A nanobody against a TfoX N-terminal domain

Near the beginning of our target's chain sits a tryptophan, a broad aromatic side chain with a lysine before it and two prolines after. It belongs to a TfoX N-terminal domain-containing protein from a Candidatus Rokubacteria bacterium, and our sequence may be just one domain of that protein.

Here is the target: MPAGAGVKWPPAPAALVRRFALATGRLRGVEARKMFGYPAVFVNGNMIAGLVRDRMAIRLAAGDRERFLVLPGATPFIAMKGRVMKQWAVVPPAMLKSPAQLGRWLTRALAHGRSLAPKPVRRSRAK

And here is the starting binder, a 113-residue nanobody: QVQLVESGGGLVQPGRSLRLSCAASGYISDIVIMAWYRQAPGKQRELVASIFDDGITGYADSVKGRFTISRDNGKNTVYLQMNSLKPEDTAVYYCNVWPDDYWGQGTQVTVSS

Folding the sequences together gives this model.
Amino acid sequence: MPAGAGVKWPPAPAALVRRFALATGRLRGVEARKMFGYPAVFVNGNMIAGLVRDRMAIRLAAGDRERFLVLPGATPFIAMKGRVMKQWAVVPPAMLKSPAQLGRWLTRALAHGRSLAPKPVRRSRAK
Amino acid sequence: QVQLVESGGGLVQPGRSLRLSCAASGYISDIVIMAWYRQAPGKQRELVASIFDDGITGYADSVKGRFTISRDNGKNTVYLQMNSLKPEDTAVYYCNVWPDDYWGQGTQVTVSS
Repeated sequence: MPAGAGVKWPPAPAALVRRFALATGRLRGVEARKMFGYPAVFVNGNMIAGLVRDRMAIRLAAGDRERFLVLPGATPFIAMKGRVMKQWAVVPPAMLKSPAQLGRWLTRALAHGRSLAPKPVRRSRAK
Repeated sequence: QVQLVESGGGLVQPGRSLRLSCAASGYISDIVIMAWYRQAPGKQRELVASIFDDGITGYADSVKGRFTISRDNGKNTVYLQMNSLKPEDTAVYYCNVWPDDYWGQGTQVTVSS
């Protein structure tokens, strides 16, 4: 079923979705979800990586993020009003083509996610 | 660390309107997408409406033309204007944000005569 036919928010490019799934599928102890139709992975209720439109975002500890951002094509994740989102960076296109490099950074993202305070799991209750 | 507070639900007659609010507090400057979901008893939670940080919106087919999502950029608050309510809109309405997947307690909307 095509969700959102005629809506203004397009799905992520199929190639990006495939590369994301392959890279994150090698991680252990993560929960895969979709948020607003985009794939994302979580540990203990905290997102560590996800897609938004045509970008892949990755969540890193401060030191790792600093080193990540000096890589060619890596950029800060910028939100509304131009605010730089702390802990987040955008994966450069070249890295999407390098499974080993992307995998190493995702392992760092997973370690960071595990260091964060767990979030409660929320469920609908039939009662 | 974002805390979400939904409000504005209630019991209304078919054809009437409600306006839901979702206020994000804590570290409120990092919200990229805000969205409303709903869950009726015995049904799966479904995406109702979403709004991106650049103002682009999307709606489920079942509410398009009746519901309007909007935001107050100065307050990190999202609204859902629900017009022409139908019994099928009866559900608990939750707001959710990207990238941090927080859910509040939700706000109950009941549409019945």

Every structure and binding outcome we discuss is computed, and none is measured. Numbering runs sequentially along each chain, with no antibody scheme. In each round a script swaps residues in the binder, and we compare the result with the working design, the best one so far.

Round 1. We begin with Ser29Ile+Asp30Met in CDR1, and the predicted outcome is a less stable complex. Two small polar side chains give way to hydrophobic ones, but neither the starting binder nor this variant can be placed on the target with confidence, so we have no contacts to explain the result. The start remains our working design.

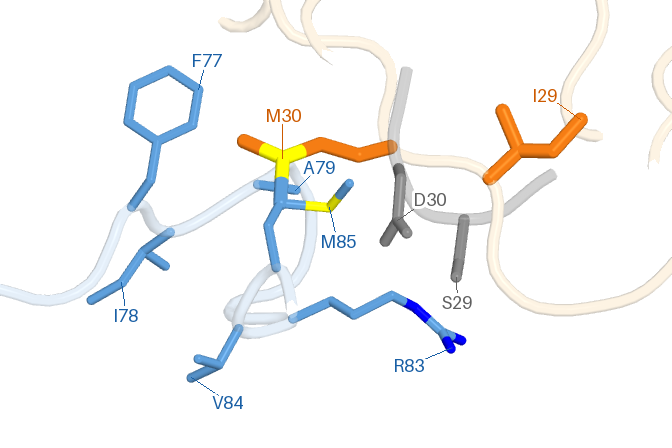
Asp30Met and Ser29Ile near the target's Phe77, Ala79, Arg83 and Met85, with old side chains in gray, new ones in orange and target residues in blue. Here and below, any dashes link polar atoms that lie close in one sampled model; the discussion ignores those that don't recur across predictions.

Round 2. Under Asp53Trp+Tyr59Phe, both in CDR2, predicted affinity moves sharply upward. Where we had no reliable pose, the binder's Trp53 now lies against the target's Val52, Arg53, Ala79 and Met80, while Phe59 just grazes the target's Val7. A large ring system suits that mostly nonpolar patch, so tryptophan is a tempting explanation, but the swaps arrive together and we cannot divide the credit. We carry both forward.

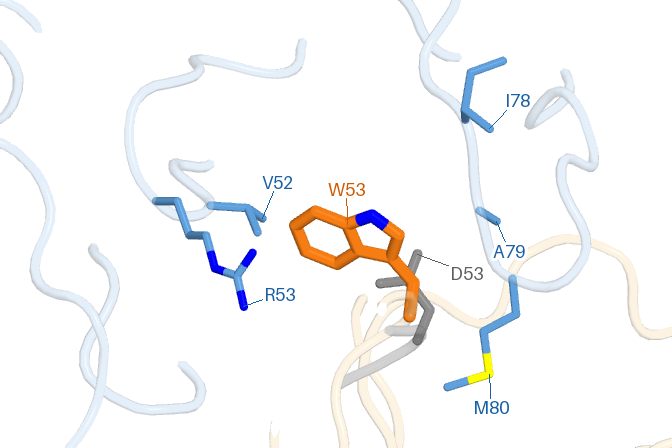
Asp53Trp with the target's Val52, Arg53, Ile78, Ala79 and Met80.

Round 3. With Phe52Met in CDR2, the model suggests the binder plausibly binds worse. Phenylalanine rests on the target's Trp9, the tryptophan we opened with, and on Tyr38 and Arg53. Methionine keeps the latter two but loses Trp9. A flexible chain probably covers this aromatic surface less well than a flat ring does. Phe52 stays.

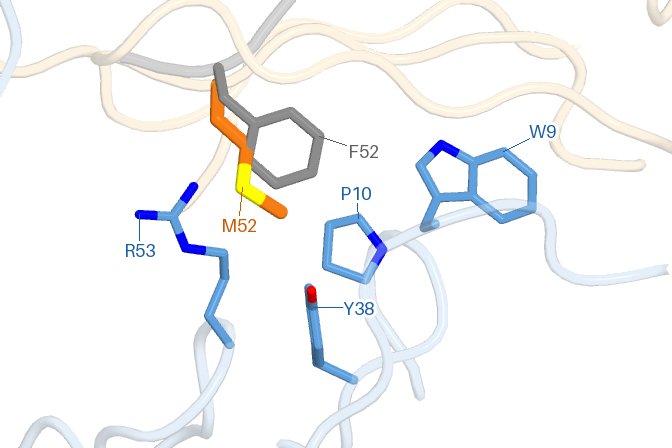
Phe52Met with the target's Trp9, Pro10, Tyr38 and Arg53.

Round 4. The change is Ile56Arg+Asp100Glu, and the binder's computed hold is looser. In CDR2, Ile56 only brushes the target's Arg53, whereas arginine presses against it, bringing two positive charges together. In CDR3, either acid at position 100 forms a salt bridge with the target's Lys119. Contacts also appear with the target's Val7, Met80 and Ser124, without rescuing the pair. Repulsion may contribute, but we cannot separate the swaps here, and we keep neither.

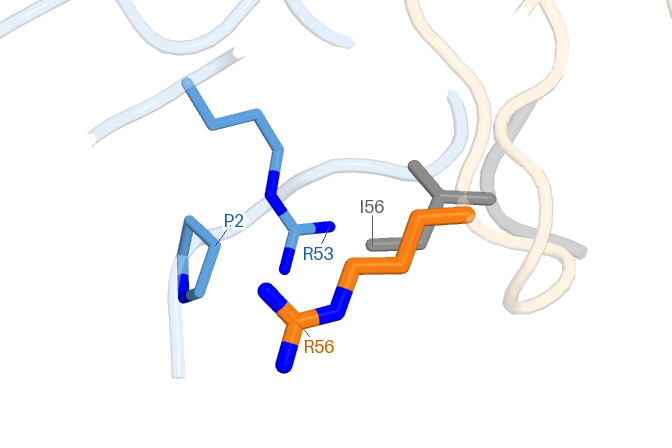
Ile56Arg with the target's Pro2 and Arg53.

Round 5. We assess Tyr102Phe in CDR3, and the binder is predicted to perform much like the working design. Tyrosine has no lasting target contact. Without the hydroxyl, the ring settles against the target's Lys119, and the binder's Ser29 also leans on the target's Arg83. These additions seem to count for little, so we stay with Tyr102.

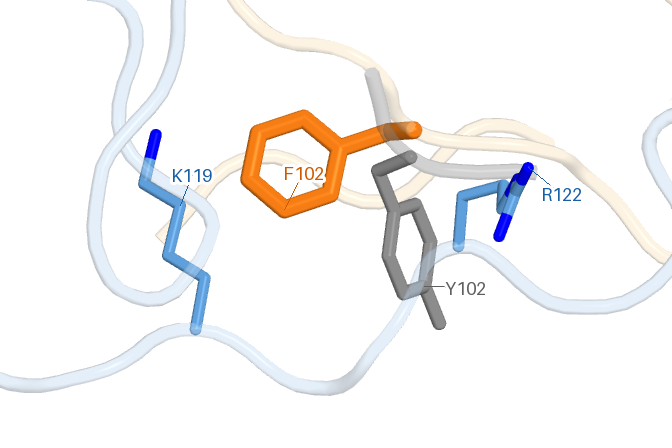
Tyr102Phe with the target's Lys119 and Arg122.

Round 6. Carrying Val32Asn+Ile56Asp, the binder is expected to attach far less firmly. In CDR1, Val32 nestles against the target's Phe77, Ala79 and Met85. Asparagine gives up Ala79 and hydrogen-bonds to the backbone of the target's Ile78, while Asp56 forms a salt bridge with the target's Arg53. The binder's Asp30 also loses Met85, and its Arg71 reaches Met80. Why might those new polar bonds fail to pay? Polar groups must shed water to bind, which could be costly for an amide in so greasy a spot, though this pair cannot establish the cause. Both swaps are dropped.

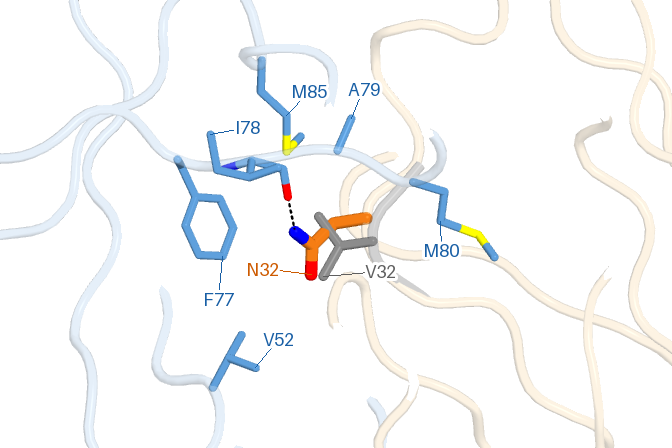
Val32Asn with the target's Val52, Phe77, Ile78, Ala79, Met80 and Met85.

Round 7. Ile33Leu, in CDR1, leaves the modelled complex about as stable as before. Both side chains sit against the target's Phe36, and the binder's Asp30 slips off the target's Met85 with little apparent consequence. The aromatic ring seems to accept either branching pattern. We retain Ile33.

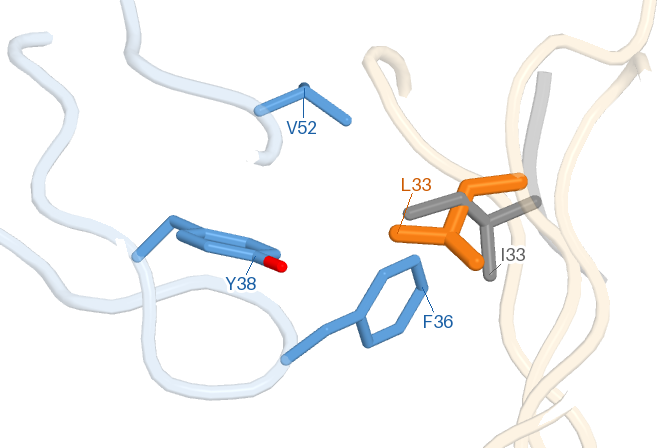
Ile33Leu with the target's Phe36, Tyr38 and Val52.

Round 8. Under Ser29Tyr+Asp101Val, computed affinity moves downward. Ser29 skims the target's Ala79, Arg83 and Met85, while tyrosine finds no steady partner. In CDR3, Asp101 makes a salt bridge with the target's Arg33 and touches Phe42. Valine keeps Phe42 and adds Met35, but cannot pair with the arginine. Elsewhere, the binder's Arg71 meets the target's Met80. Losing the charge pair is a reasonable suspect, although the tyrosine may share responsibility. Neither swap goes forward.

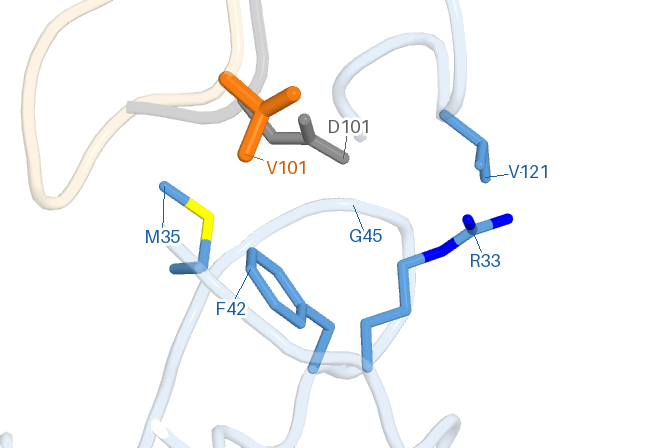
Asp101Val with the target's Arg33, Met35 and Phe42.

Round 9. With Tyr102Ser in place, the prediction is that the binder plausibly binds about the same. Neither residue holds a consistent target contact, though the neighboring Asp101 gains a salt bridge with the target's Arg125. Since we can remove the whole ring without apparent cost, it probably does little here. The working design is unchanged.

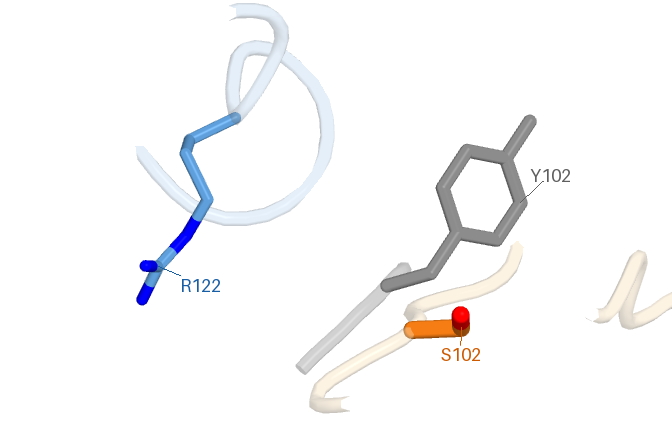
Tyr102Ser with the target's Arg122.

Round 10. Now the change is Ser29Arg, and the predicted hold is neither appreciably tighter nor looser. Serine's light touches give way to packing on the target's Arg83 and a backbone hydrogen bond to it, but like charges also come close. Gain and penalty may cancel, or this position may simply matter little. We keep serine.

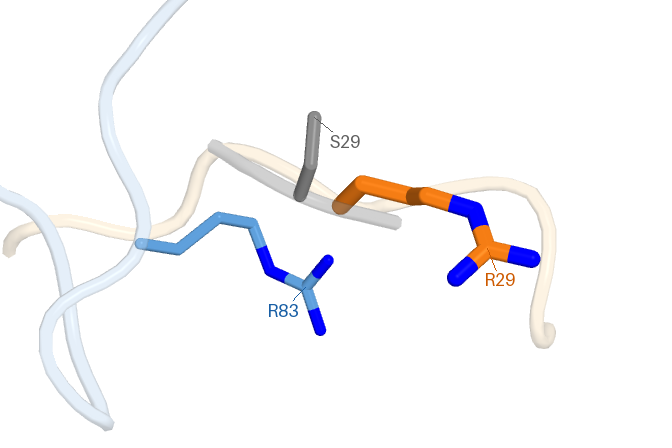
Ser29Arg with the target's Arg83.

Round 11. We assess Ser50Gly in CDR2, and the binder is predicted to outperform the working design by a wide margin. Serine sits against the target's Trp9, which glycine hardly touches. The gains come elsewhere: the binder's Trp53 reaches the target's Ile78, and Phe59 packs against Ala5 and makes a backbone-to-backbone hydrogen bond with Val7. My inference is that removing the side chain makes room for Trp9, letting the target's N-terminal stretch settle along the binder. Gly50 joins the working design.

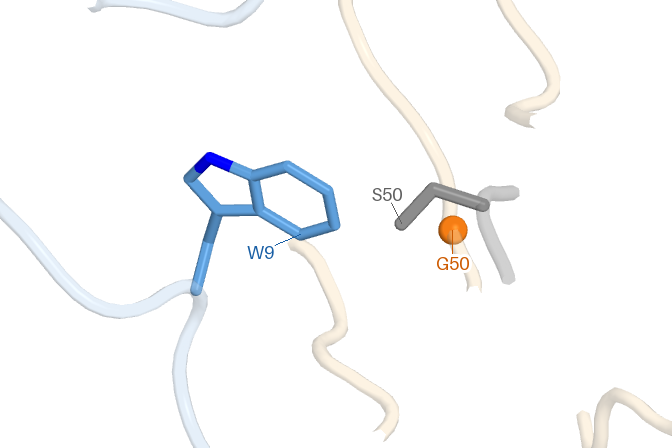
Ser50Gly with the target's Trp9.

Round 12. Carrying Phe52Ser, the binder should attach much less firmly, according to the model. By now Phe52 spans the target's Trp9, Pro10, Tyr38, Val52 and Arg53, and serine replaces all that with a hydrogen bond to Arg53. The losses spread: the binder's Val32, Ile33 and Leu47 part from the target's Val52, Tyr38 and Trp9, respectively. The ring appears to support a whole hydrophobic cluster, and we keep it.

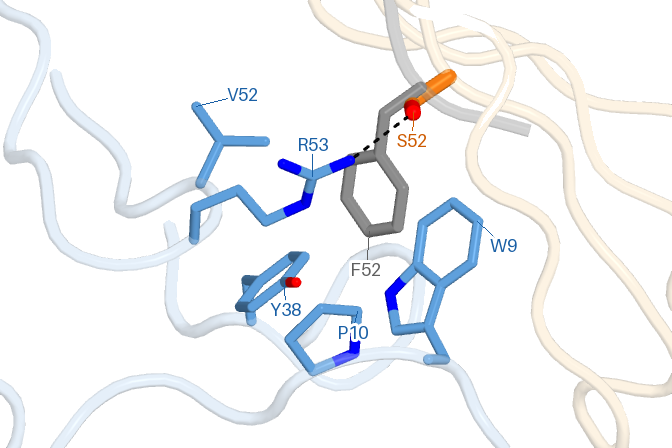
Phe52Ser with the target's Trp9, Pro10, Tyr38, Val52 and Arg53.

Round 13. Asp30Asn, in CDR1, stabilizes the predicted complex. Acid and amide both rest on the target's Met85. Elsewhere, the binder's Ile28 gains packing on the target's Arg83, and Asp100 trades its salt bridge with Lys119 for a backbone hydrogen bond. The binder's Val32 and Trp53 lose the target's Val52 and Ile78, respectively. These mixed shifts offer no clear explanation, though a neutral amide may be easier to place against methionine than a charge. We adopt Asn30.

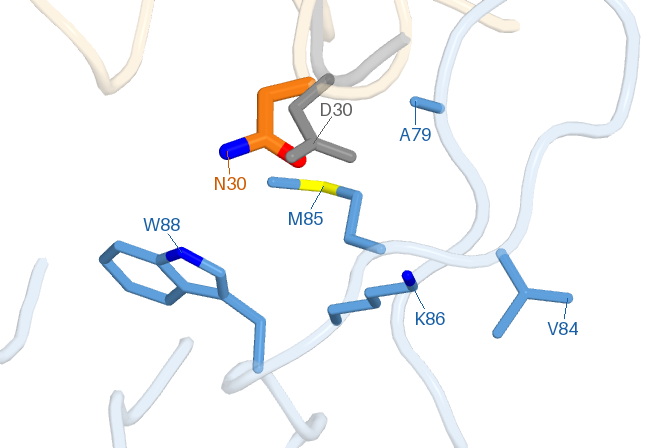
Asp30Asn with the target's Ala79, Val84, Met85, Lys86 and Trp88.

Round 14. Under Tyr102Trp, predicted affinity hardly moves. Tyrosine now lies against the target's Lys119, and tryptophan does the same, finding no further partner for its larger surface. This fits the tolerance we saw with phenylalanine and serine. Tyr102 remains.

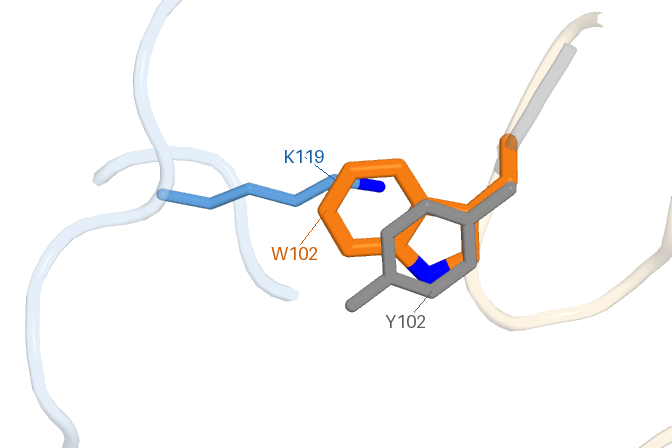
Tyr102Trp with the target's Lys119.

Round 15. With Phe52Met+Asp100Glu, the modelled binder plausibly binds worse. This time methionine keeps the target's Trp9, Tyr38 and Arg53 but misses Pro10 and Val52, again covering less than the ring. Glu100 retains the backbone hydrogen bond to the target's Lys119 and adds salt bridges with Lys119 and Arg59. Meanwhile, the binder's Ile28, Leu47 and Ile56 lose their packing. The extra charge pairs do not rescue the combination, and we set it aside.

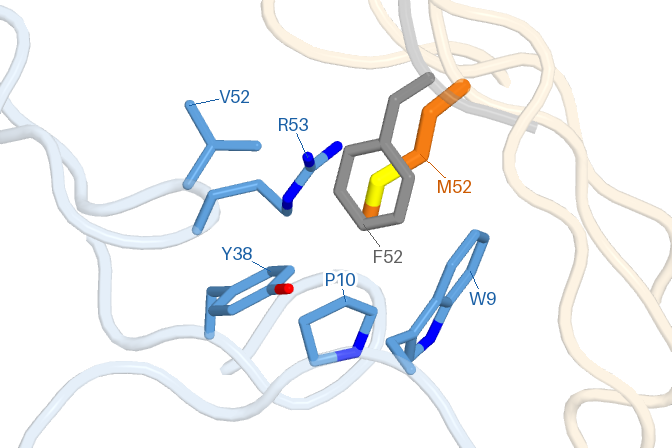
Phe52Met with the target's Trp9, Pro10, Tyr38, Val52 and Arg53.

Round 16. The change is Asp100Glu alone, and the computed hold is looser. Aspartate's backbone hydrogen bond to the target's Lys119 is replaced by a salt bridge to the same residue. That exchange cannot be the whole story, since round 15 had both bonds. The longer, more flexible acid may cost more to fix in place, but the contacts leave the reason open. Asp100 stays.

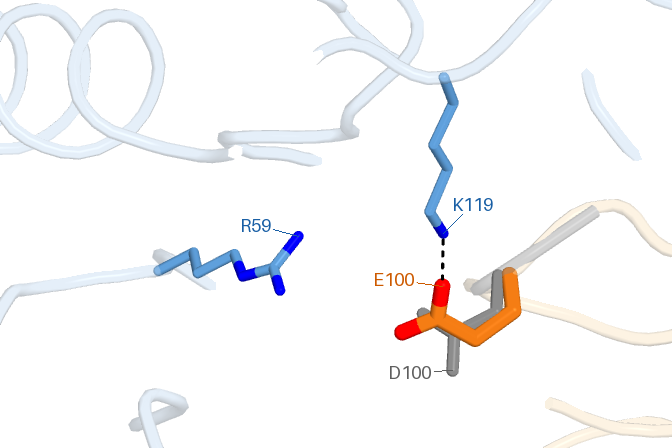
Asp100Glu with the target's Arg59 and Lys119.

Round 17. We assess Phe59Leu, and the binder is predicted to underperform the working design. Phe59 packs against the target's Ala5 and forms backbone-to-backbone hydrogen bonds with Val7 and Trp9. Leucine instead bonds to the backbone of Lys8. The binder's Lys64 and Ile56 lose the target's Gly6 and Arg53, while Arg45 gains Ser124. The ring may help align the target's N-terminal stretch, which would explain how a side-chain swap alters backbone pairing. We keep Phe59.

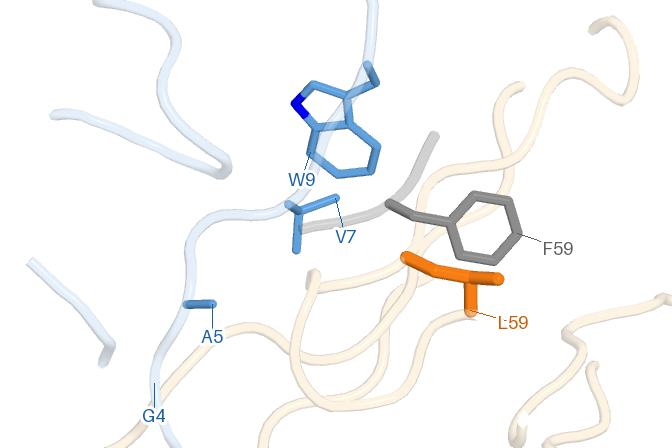
Phe59Leu with the target's Gly4, Ala5, Val7 and Trp9.

Our best design overall is therefore the one from round 13, carrying Asp30Asn+Ser50Gly+Asp53Trp+Tyr59Phe. It has a confidently modelled interface and is predicted to bind far better than the start.

Here is its sequence: QVQLVESGGGLVQPGRSLRLSCAASGYISNIVIMAWYRQAPGKQRELVAGIFWDGITGFADSVKGRFTISRDNGKNTVYLQMNSLKPEDTAVYYCNVWPDDYWGQGTQVTVSS

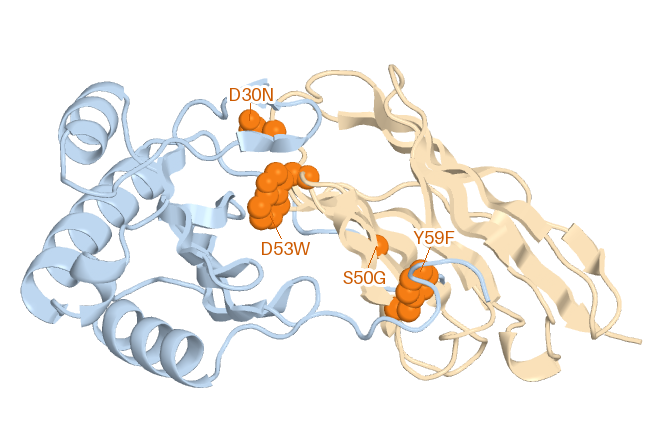
The whole final complex, with the target in pale blue, the binder in pale orange and the side chains that differ from the start as orange spheres.

So what does this target want? The predictions favor broad hydrophobic coverage, with the binder's Phe52 spanning the target's Trp9, Pro10 and Tyr38, and glycine at binder position 50 apparently leaving room for Trp9. They favor Trp53 against the target's Val52, Arg53, Ala79 and Met80, together with Phe59 alongside its N-terminal stretch, although tryptophan's separate contribution is untested. Against the target's Met85, they prefer neutral Asn30 to aspartate.

The final model also surrounds the target's Phe36 with binder residues, including Ile33, Tyr37, Leu47 and Trp98, and sets Pro99 against its Met47, Met85 and Trp88. Of these, only position 33 is varied, and leucine serves about equally well. Near the target's basic residues, the predictions favor the shorter acid, aspartate, at position 100. Hydrophobic Val32 and Ile56, and Asp101 paired with the target's Arg33 and Arg122, also look worth keeping, though that evidence comes only from paired swaps. Position 102 is permissive, and position 29 tolerates arginine.

What the predictions discourage is replacing the ring at 52 or 59 with the nonaromatic side chains we see here, lengthening the acid at 100, or assuming that an extra salt bridge will make up for lost packing.